# Fitting a nanobody to a mixed surface on CobW

A binder that covers charged side chains strips away some of their water, and it must repay that cost with suitable partners. This site on the cobalamin biosynthesis protein CobW sets lysine, arginine and glutamate beside small nonpolar patches and exposed loop backbone. The problem is to cover the nonpolar surface while keeping its polar neighbors satisfied.

The target sequence: MTTWNLNGMKHHLFFCNGGSCTKKGAEEVVEAMRDEIKLQEADVRIHTTRTRCQGRCEDACVITVYPEGVWYKEVTPEIGRRIVREHLVGGSPVEEHISYTYEDELAARPDTKEGQSKTKRKEAQTK

The starting nanobody (VHH): QVQLVESGGGMVQPGGSLRLSCAASGFLFSLYGMSWVRRAPGKGPEWVSTISSLSFDISYAESVEGRFTISRDNAKNTLYLQMNSLKPEDTALYYCAKVVVIGGRILLAYWGQGTQVTVSS

Here is the predicted structure of the unmutated complex.
């Protein structure tokens, strides 16, 4: 159990460690990405947190990055290392693995699986 | 695709100021680092400044630090360079560039046409 000093943080990575992501190798992704952060000497700038399910299980493994507001899909250990090197250190996102980014609000990229609707809508003729 | 259009150059006396703009389109501007590069007459490209996607990391060439300020407006997809205390050696064609990674290397790509800055008395 550790209480970190968070001063200097510029990126916060959230690793989905829910059931589906765990089955798809989330622990190996965590290990690879934390190792890459260390290799890049970026531990002060990049903080990491394991979460329970982030609600995008069909995209496993899921990584989210804030404050940028980027959601990554189908992250493997090697893709995770690329996210650290290319996006978080290098300034160039790994676009082919992005599922959601912000415009005015968080919005899906064209290939993103839709997922389950959160609303129970009435049968209404609205447009 | 990717298009970068620089503007705001001109002639100015030493000690003067100019503000350059770079209008970006064709990519997710708010997620990429951006740079300014300049090319003086008869010389190769010289890196000037780089800004990260959210402006958390900013760096300058030693020759311009303290005088130039890079900034960006992600809502307008625009990069800026405020140039103060201009010197004759700042005379150059100024380009903005997108930071990309190719083959594991960080590169400056997709330069625009450039905007001319001339500092002379």
């Amino acid at each position: 159990m550790t209480t970190w000093n968070l001063n200097g943080m510029k990126h916060h990575l959230f690793f989905c460690n829910g059931g589906s992501c765990t089955k798809k190798g989330a622990e190996e992704v965590v290990e690879a990405m934390r190792d890459e952060i260390k290799l890049q000497e970026a531990d002060v700038r990049i903080h990491t947190t394991r979460t329970r399910c982030q609600g995008r299980c069909e995209d496993a493994c899921v990584i989210t990055v804030y404050p940028e507001g980027v959601w990554y899909k189908e992250v493997t250990p090697e893709i995770g290392r690329r996210i650290v090197r290319e996006h978080l250190v290098g300034g160039s996102p790994v676009e082919e693995h992005i599922s959601y980014t912000y415009e005015d609000e968080l919005a899906a990229r064209p290939d993103t699986k839709e997922g389950q609707s959160k609303t129970k809508r009435k049968e209404a003729q609205t447009k | 695709q990717v298009q970068l259009v620089e503007s705001g150059g001109g002639m100015v006396q030493p000690g003067g100021s100019l503000r350059l703009s770079c209008a970006a389109s064709g990519f997710l501007f708010s997620l990429y680092g951006m740079s300014w590069v300049r090319r003086a007459p008869g010389k190769g490209p010289e890196w000037v400044s780089t800004i990260s996607s959210l402006s958390f990391d900013i760096s300058y060439a030693e020759s311009v630090e303290g005088r130039f300020t890079i900034s960006r407006d992600n809502a307008k997809n625009t990069l800026y360079l405020q140039m103060n205390s201009l010197k004759p050696e700042d005379t150059a064609l100024y380009y903005c560039a997108k930071v990309v990674v190719i083959g594991g290397r960080i590169l400056l790509a997709y330069w625009g046409q450039g905007t001319q800055v001339t500092v002379s008395s």

All structures and binding outcomes here are computed predictions, and none comes from an experiment. Residues are numbered sequentially along each chain, not by an antibody scheme. Each variant is compared with the template, the best design so far, and its replacements lie in the nanobody's binding loops, CDR1, CDR2 and CDR3.

## Y32I

The binder's Tyr32, in CDR1, lies against target Ser92, Pro93 and Glu95 and hydrogen-bonds to Glu95. Replacing it with isoleucine is predicted to destabilize the complex greatly. No reliable binding pose emerges. Isoleucine has neither a broad ring nor a hydroxyl, so it probably sacrifices both packing and the hydrogen bond.

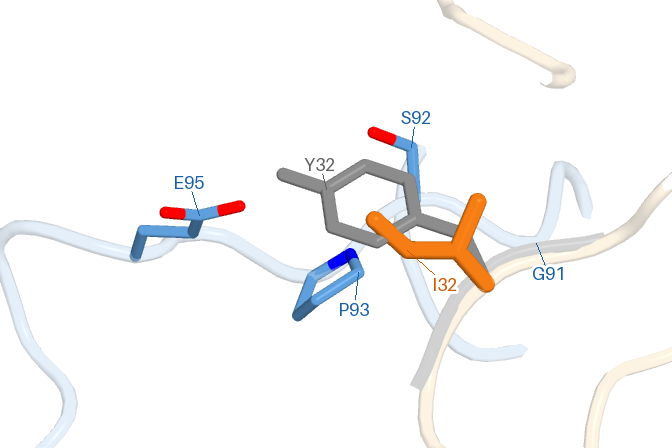
Y32I beside target Gly91, Ser92, Pro93 and Glu95, with the old side chain gray, the new one orange and the target blue. In every panel, a dashed line is a polar contact in that particular model; the text counts only contacts that most of the models share.

## G33A

Gly33 in CDR1 shares a backbone-to-backbone hydrogen bond with target Gly91. Alanine here is predicted to improve binding, and it enters the template. The bond persists, and Ala33 also rests against Gly91. Its methyl group probably fills a small gap and may restrain the loop.

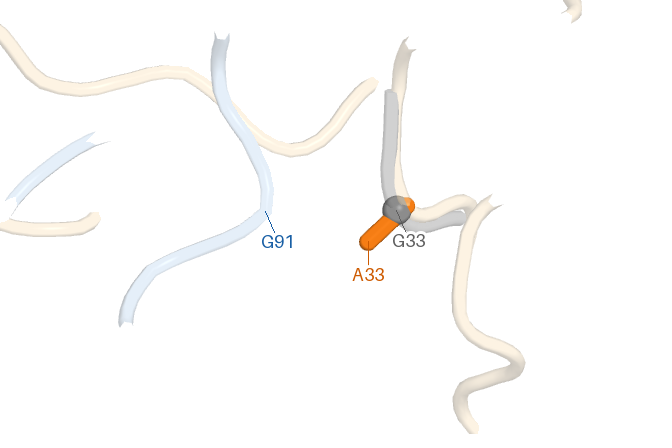
G33A next to target Gly91.

## L31H+L54Y

Leu31 in CDR1 covers target Val70, Pro93 and Thr101, while Leu54 in CDR2 meets target Pro67 and Glu68. Together these replacements are predicted to impair binding severely. The nanobody cannot be placed with confidence. Polar histidine may suit its largely nonpolar patch poorly, or tyrosine may be too bulky.

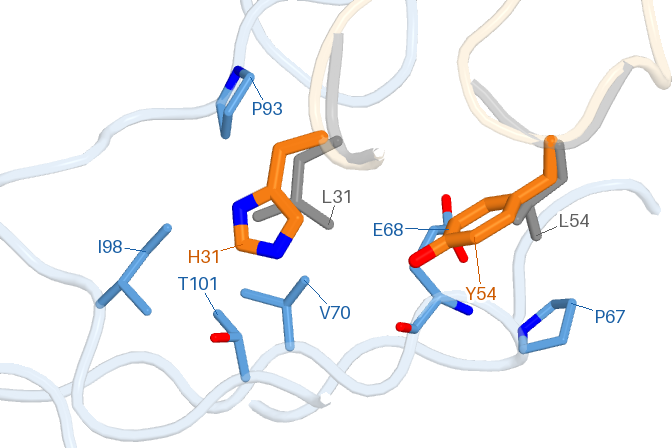
L31H+L54Y laid onto the template's pose, near target Pro67, Glu68, Val70 and Pro93.

## L31G+I106L

Leu31 sits on that same target patch, whereas Ile106 in CDR3 only grazes target Gly90. The variant is predicted to destabilize the complex sharply, and its pose is uncertain. Deleting a well-packed side chain seems the likelier cause, although neither replacement is tested alone.

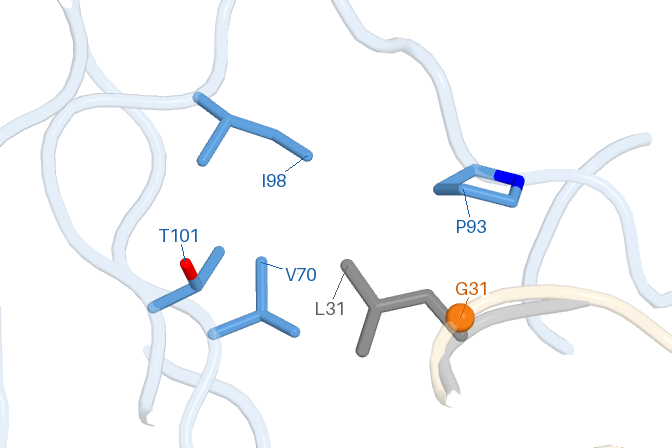
L31G laid onto the template's pose, near target Val70, Pro93, Ile98 and Thr101.

## F56Y+L107Y

Phe56 in CDR2 touches target Lys10 and Pro67, and its backbone hydrogen-bonds to Lys10. Leu107 in CDR3 has no lasting target contact. Tyrosine at both positions is predicted to impair binding. Tyr56 keeps the Lys10 interactions but leaves Pro67, and Tyr107 finds no partner. The lost packing may contribute, as may a change within CDR3.

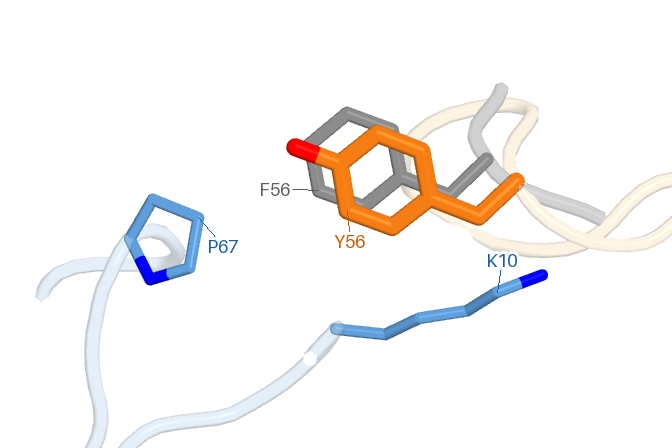
F56Y with target Lys10 and Pro67.

## L54I+F56E

In CDR2, Leu54 contacts target Pro67 and Glu68, and Phe56 contacts target Lys10 and Pro67. This pair of replacements is predicted to destabilize the complex. Ile54 preserves its contacts, while Glu56 keeps the backbone bond but loses the packing. Its carboxylate lies near target Glu68, so repulsion plausibly outweighs any attraction to Lys10.

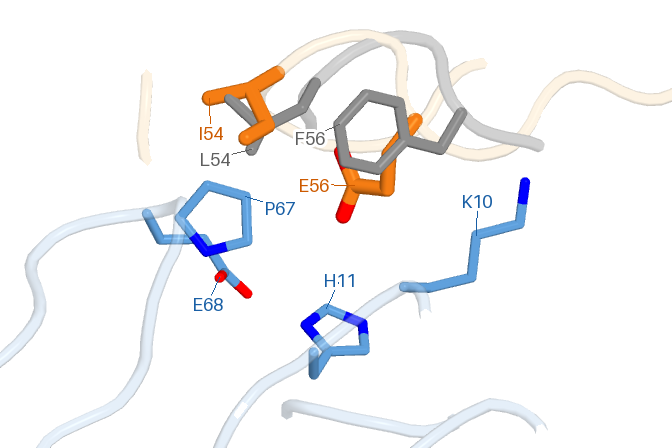
L54I+F56E among target Lys10, His11, Pro67 and Glu68.

## L28N+L31M+L54Y

Leu28 in CDR1 leans on target Arg109, Leu31 covers the target's Val70 patch, and Leu54 meets target Pro67 and Glu68. Replacing all three is predicted to impair binding greatly, leaving no dependable pose. Both variants containing L54Y fare badly, but both also replace Leu31, so the cause remains open.

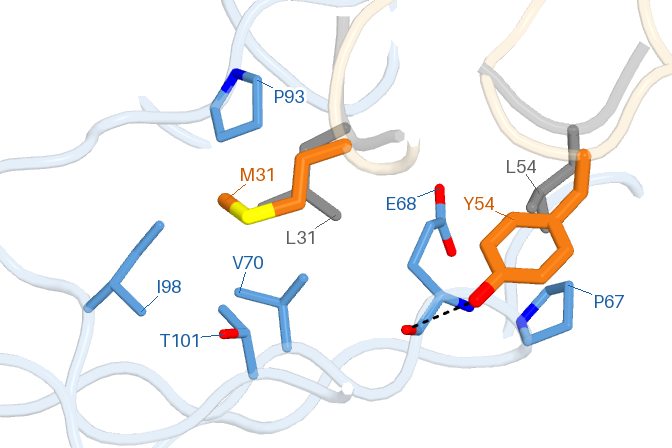
L31M+L54Y near target Pro67, Glu68, Val70 and Pro93.

## I106V

Ile106 in CDR3 makes only glancing contact with target Gly90. Shortening it to valine is predicted to leave binding essentially unchanged, and the template keeps isoleucine. Val106 has no persistent contact, but the binder's Val101 now reaches Gly90, perhaps making up for a small loss.

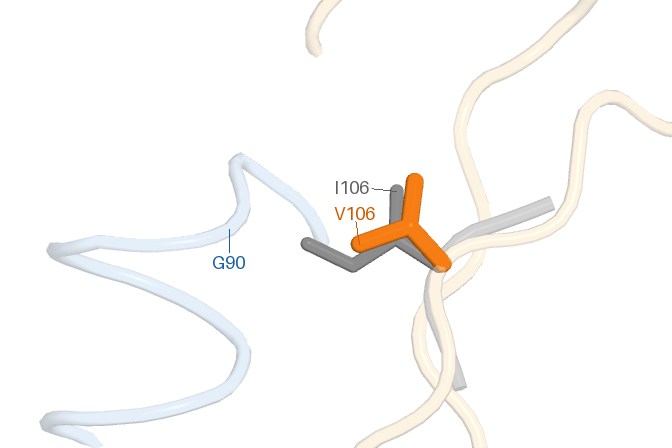
I106V near target Gly90.

## Y32F+A33L+V99E

Tyr32 hydrogen-bonds to target Glu95, Ala33 sits on target Gly91, and Val99 in CDR3 brushes the target loop from Gly90 to Ser92. The combination is predicted to destabilize the complex.

Phe32 retains the ring's packing without the hydrogen bond, and Leu33 keeps alanine's contacts. New backbone bonds link Glu99 to target Ser92 and binder Leu28 to target Glu95, yet binder Phe56 loses its hold on target Lys10. The gains apparently fail to repay the losses.

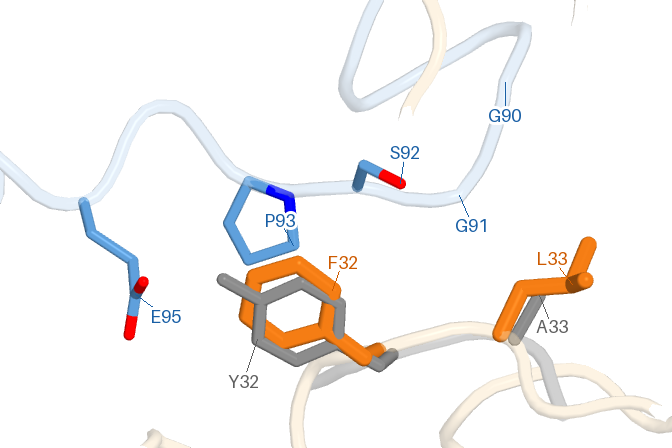
Y32F+A33L along target Gly90 to Pro93 and Glu95.

## A33S+S53M+V100P

Ala33 rests on target Gly91, while Ser53 in CDR2 and Val100 in CDR3 skim target Glu68 and Ser92, respectively. These replacements are predicted to impair binding severely. Ser33 keeps the Gly91 interactions, Met53 lies against Glu68, and Pro100 remains marginal. The contacts do not explain the result, though proline could strain CDR3.

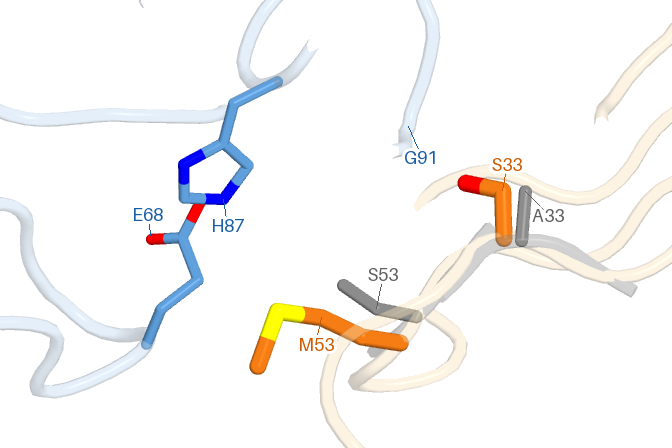
A33S+S53M with target Glu68, His87 and Gly91.

## L28I+F56Y

Leu28 touches target Arg109, and Phe56 spans target Lys10 and Pro67. The two replacements are predicted to destabilize the complex. Yet Ile28 adds target Thr101, and Tyr56 keeps all of phenylalanine's contacts, so no lost contact accounts for it. F56Y recurs in a losing variant, hinting that its hydroxyl is poorly accommodated.

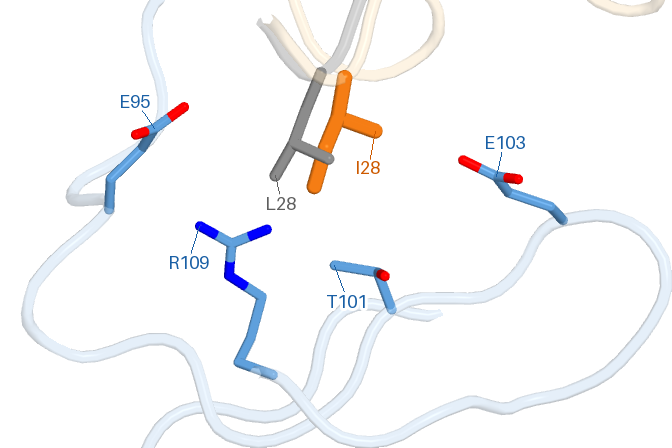
L28I near target Glu95, Thr101, Glu103 and Arg109.

## Y32N+S53G+F56W

Tyr32 covers target Ser92, Pro93 and Glu95, Ser53 grazes target Glu68, and Phe56 meets target Lys10 and Pro67. This variant is predicted to impair binding. Asn32 makes only faint contacts, Gly53 makes no lasting one, and Trp56 packs without the backbone bond to Lys10. Binder Val101 also leaves target Glu86. Asparagine is probably too short to stand in for tyrosine, though the other losses may matter too.

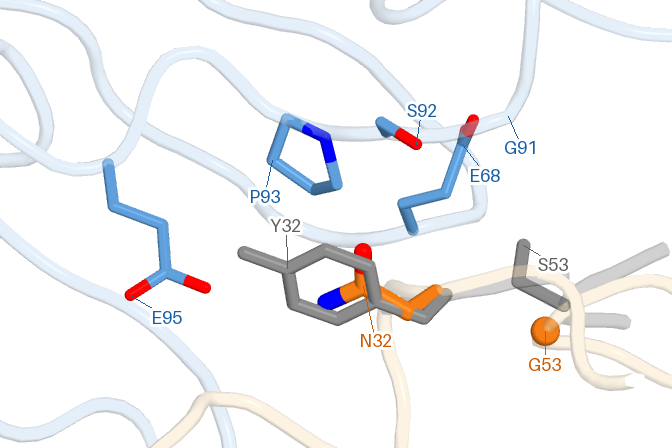
Y32N+S53G with target Glu68, Ser92, Pro93 and Glu95.

## S30R+F56M+I58K

Neither Ser30 in CDR1 nor Ile58 in CDR2 consistently reaches the target, while Phe56 lies on target Lys10 and Pro67. Together the replacements are predicted to stabilize the complex, and all three join the template.

Arg30 hydrogen-bonds to target Thr101 and to the backbone of target Glu68 and Tyr102, and it also lies against Tyr102. Met56 keeps the Lys10 interactions but not Pro67, and Lys58 has no steady partner. Arginine's long reach and multiple hydrogen-bond donors offer a plausible explanation, although no variant isolates its contribution.

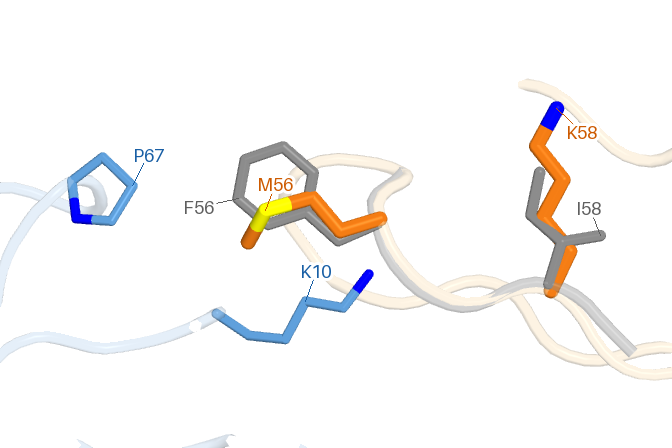
F56M+I58K with target Lys10 and Pro67.

## L28P+A33Y+M56Y

Leu28, Ala33 and Met56 contact target Arg109, Gly91 and Lys10, respectively. Changing them together is predicted to impair binding. Pro28 trades Arg109 for target Glu95, and Tyr33 keeps its backbone bond while extending to target Gly90. Tyr56 loses its backbone bond and scarcely reaches Lys10 or Pro67. The losses at positions 28 and 56 may outweigh the added packing.

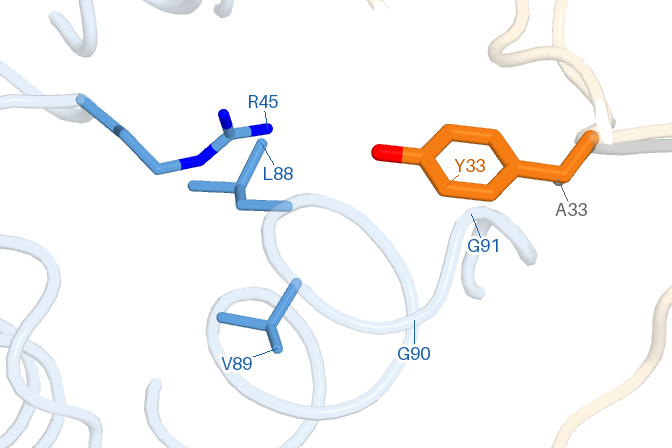
A33Y near target Arg45 and Leu88 to Gly91.

## L28N+D57Y

Leu28 rests against target Arg109, and Asp57 in CDR2 forms a salt bridge with target Arg45. The variant is predicted to destabilize the complex greatly. Asn28 only brushes target Thr101 and Glu103, while Tyr57 lies on Arg45 without pairing its charge. Packing also shifts elsewhere. Losing both a salt bridge and a nonpolar contact is the likely cost.

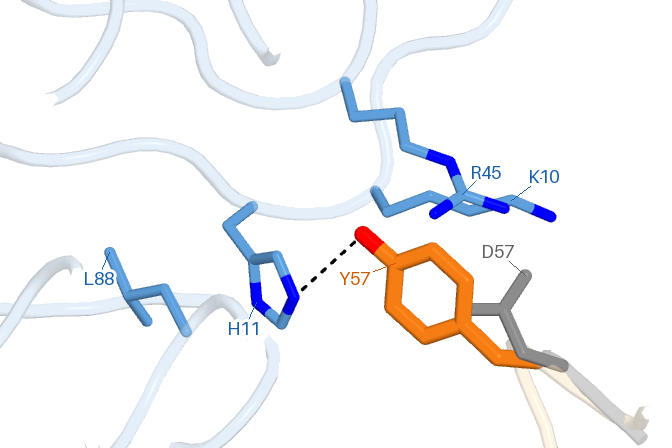
D57Y among target Lys10, His11, Arg45 and Leu88.

## I102E+L108P

Ile102 and Leu108, both in CDR3, have no sustained target contact. Their replacements are predicted to improve binding, and both pass into the template. Neither new residue engages the target steadily, but binder Ile106 settles onto target Gly90 as binder Val101 leaves target Ser92. Direct contacts offer no clear explanation. Proline may favor a useful loop shape, and glutamate may suit a position facing water.

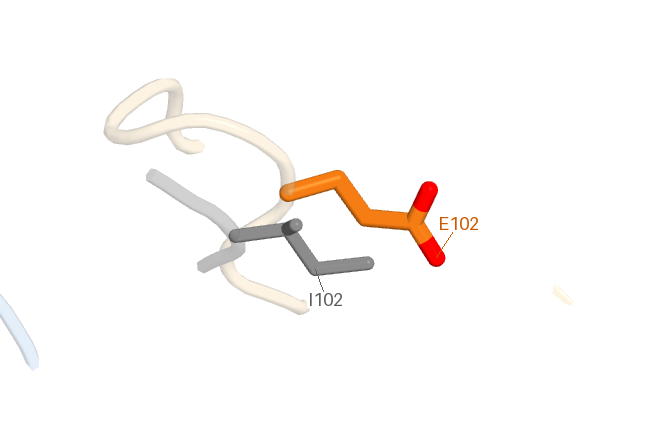
I102E, with no target residue close enough to be drawn.

## L28D

Leu28 in CDR1 still lies against target Arg109. Aspartate here is predicted to destabilize the complex. Instead of pairing with the arginine, Asp28 sits near target Glu103, and binder Leu31 loses target Val70. Leucine probably suits the nonpolar stem of Arg109, whereas a short acid gives up that packing and meets a like charge.

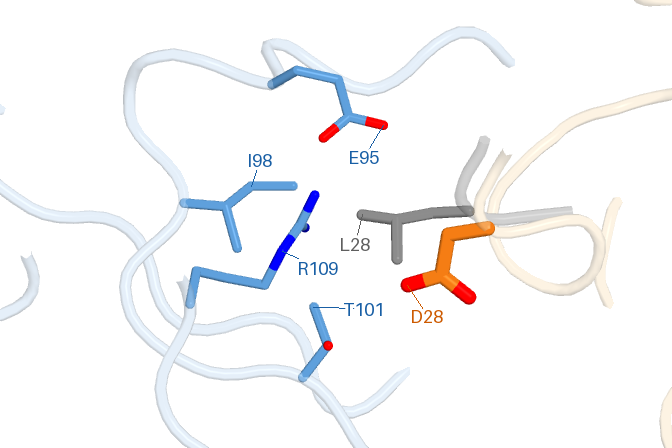
L28D near target Glu95, Ile98, Thr101 and Arg109.

## L28F+Y32S+M56L

Leu28 contacts target Arg109, Tyr32 covers target Ser92, Pro93 and Glu95, and Met56 holds target Lys10. This combination is predicted to impair binding severely. Phe28 spreads across target Glu95, Ile98, Thr101 and Arg109, but Ser32 and Leu56 lose their hydrogen bonds and most of their packing. Binder Leu31 also leaves Thr101. Broader contact at one position apparently cannot offset these losses.

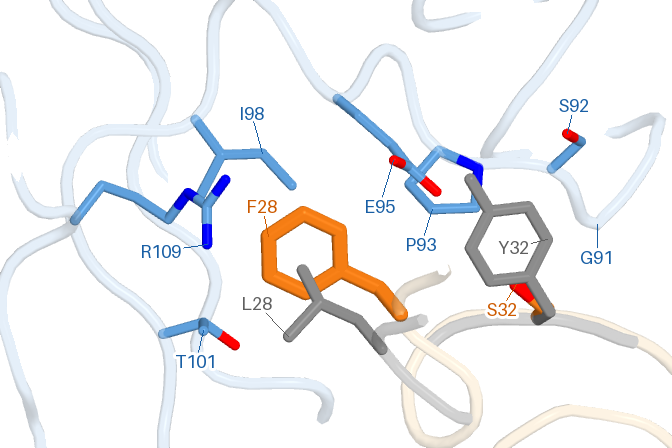
L28F+Y32S with target Pro93, Glu95, Ile98, Thr101 and Arg109.

## The resulting design: S30R+G33A+F56M+I58K+I102E+L108P

The best design overall carries these six replacements, which together are predicted to improve binding greatly over the starting nanobody. Its interface is modelled with confidence.

The final sequence: QVQLVESGGGMVQPGGSLRLSCAASGFLFRLYAMSWVRRAPGKGPEWVSTISSLSMDKSYAESVEGRFTISRDNAKNTLYLQMNSLKPEDTALYYCAKVVVEGGRILPAYWGQGTQVTVSS

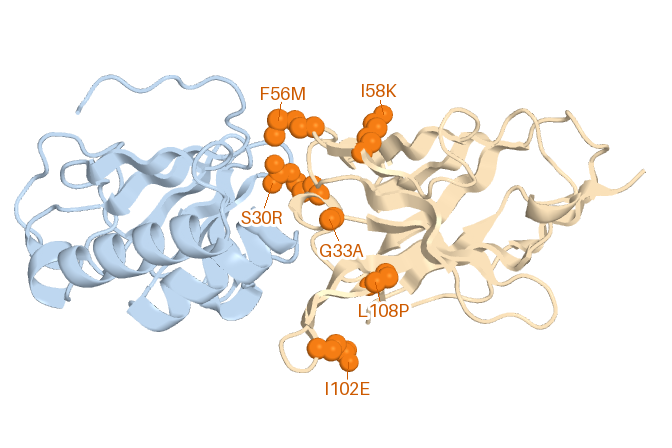
The whole final complex, with the target pale blue, the binder pale orange and the side chains that differ from the start as orange spheres.

## What this target wants from a binder

The predictions favor a CDR1 that combines nonpolar packing with well-placed hydrogen bonds. Tyrosine at binder position 32 supplies a ring for target Ser92 and Pro93 and a hydroxyl for Glu95. Alanine at 33 adds packing to a backbone bond with target Gly91. Leucines at 28 and 31 cover target Arg109, Val70 and Thr101, while arginine at 30 reaches the backbone of target Glu68 and Tyr102. The evidence for positions 30 and 31 comes only from combined replacements.

With the same caution, the favored CDR2 has leucine at 54 against target Pro67 and Glu68, methionine at 56 against target Lys10, and aspartate at 57 pairing with target Lys10 and Arg45. CDR3 contributes modest nonpolar contacts, Val101 to target Glu86 and Ile106 to target Gly90, and appears to benefit indirectly from Glu102 and Pro108 as a pair.

The predictions disfavor removing the ring at 32 and placing acids at 28 or 56, near target Glu103 and Glu68. Combinations that replace Leu31 or Asp57, or put tyrosine at 54 or 56, also fare poorly. They favor adding contacts while keeping the existing hydrogen bonds and charge pairs intact.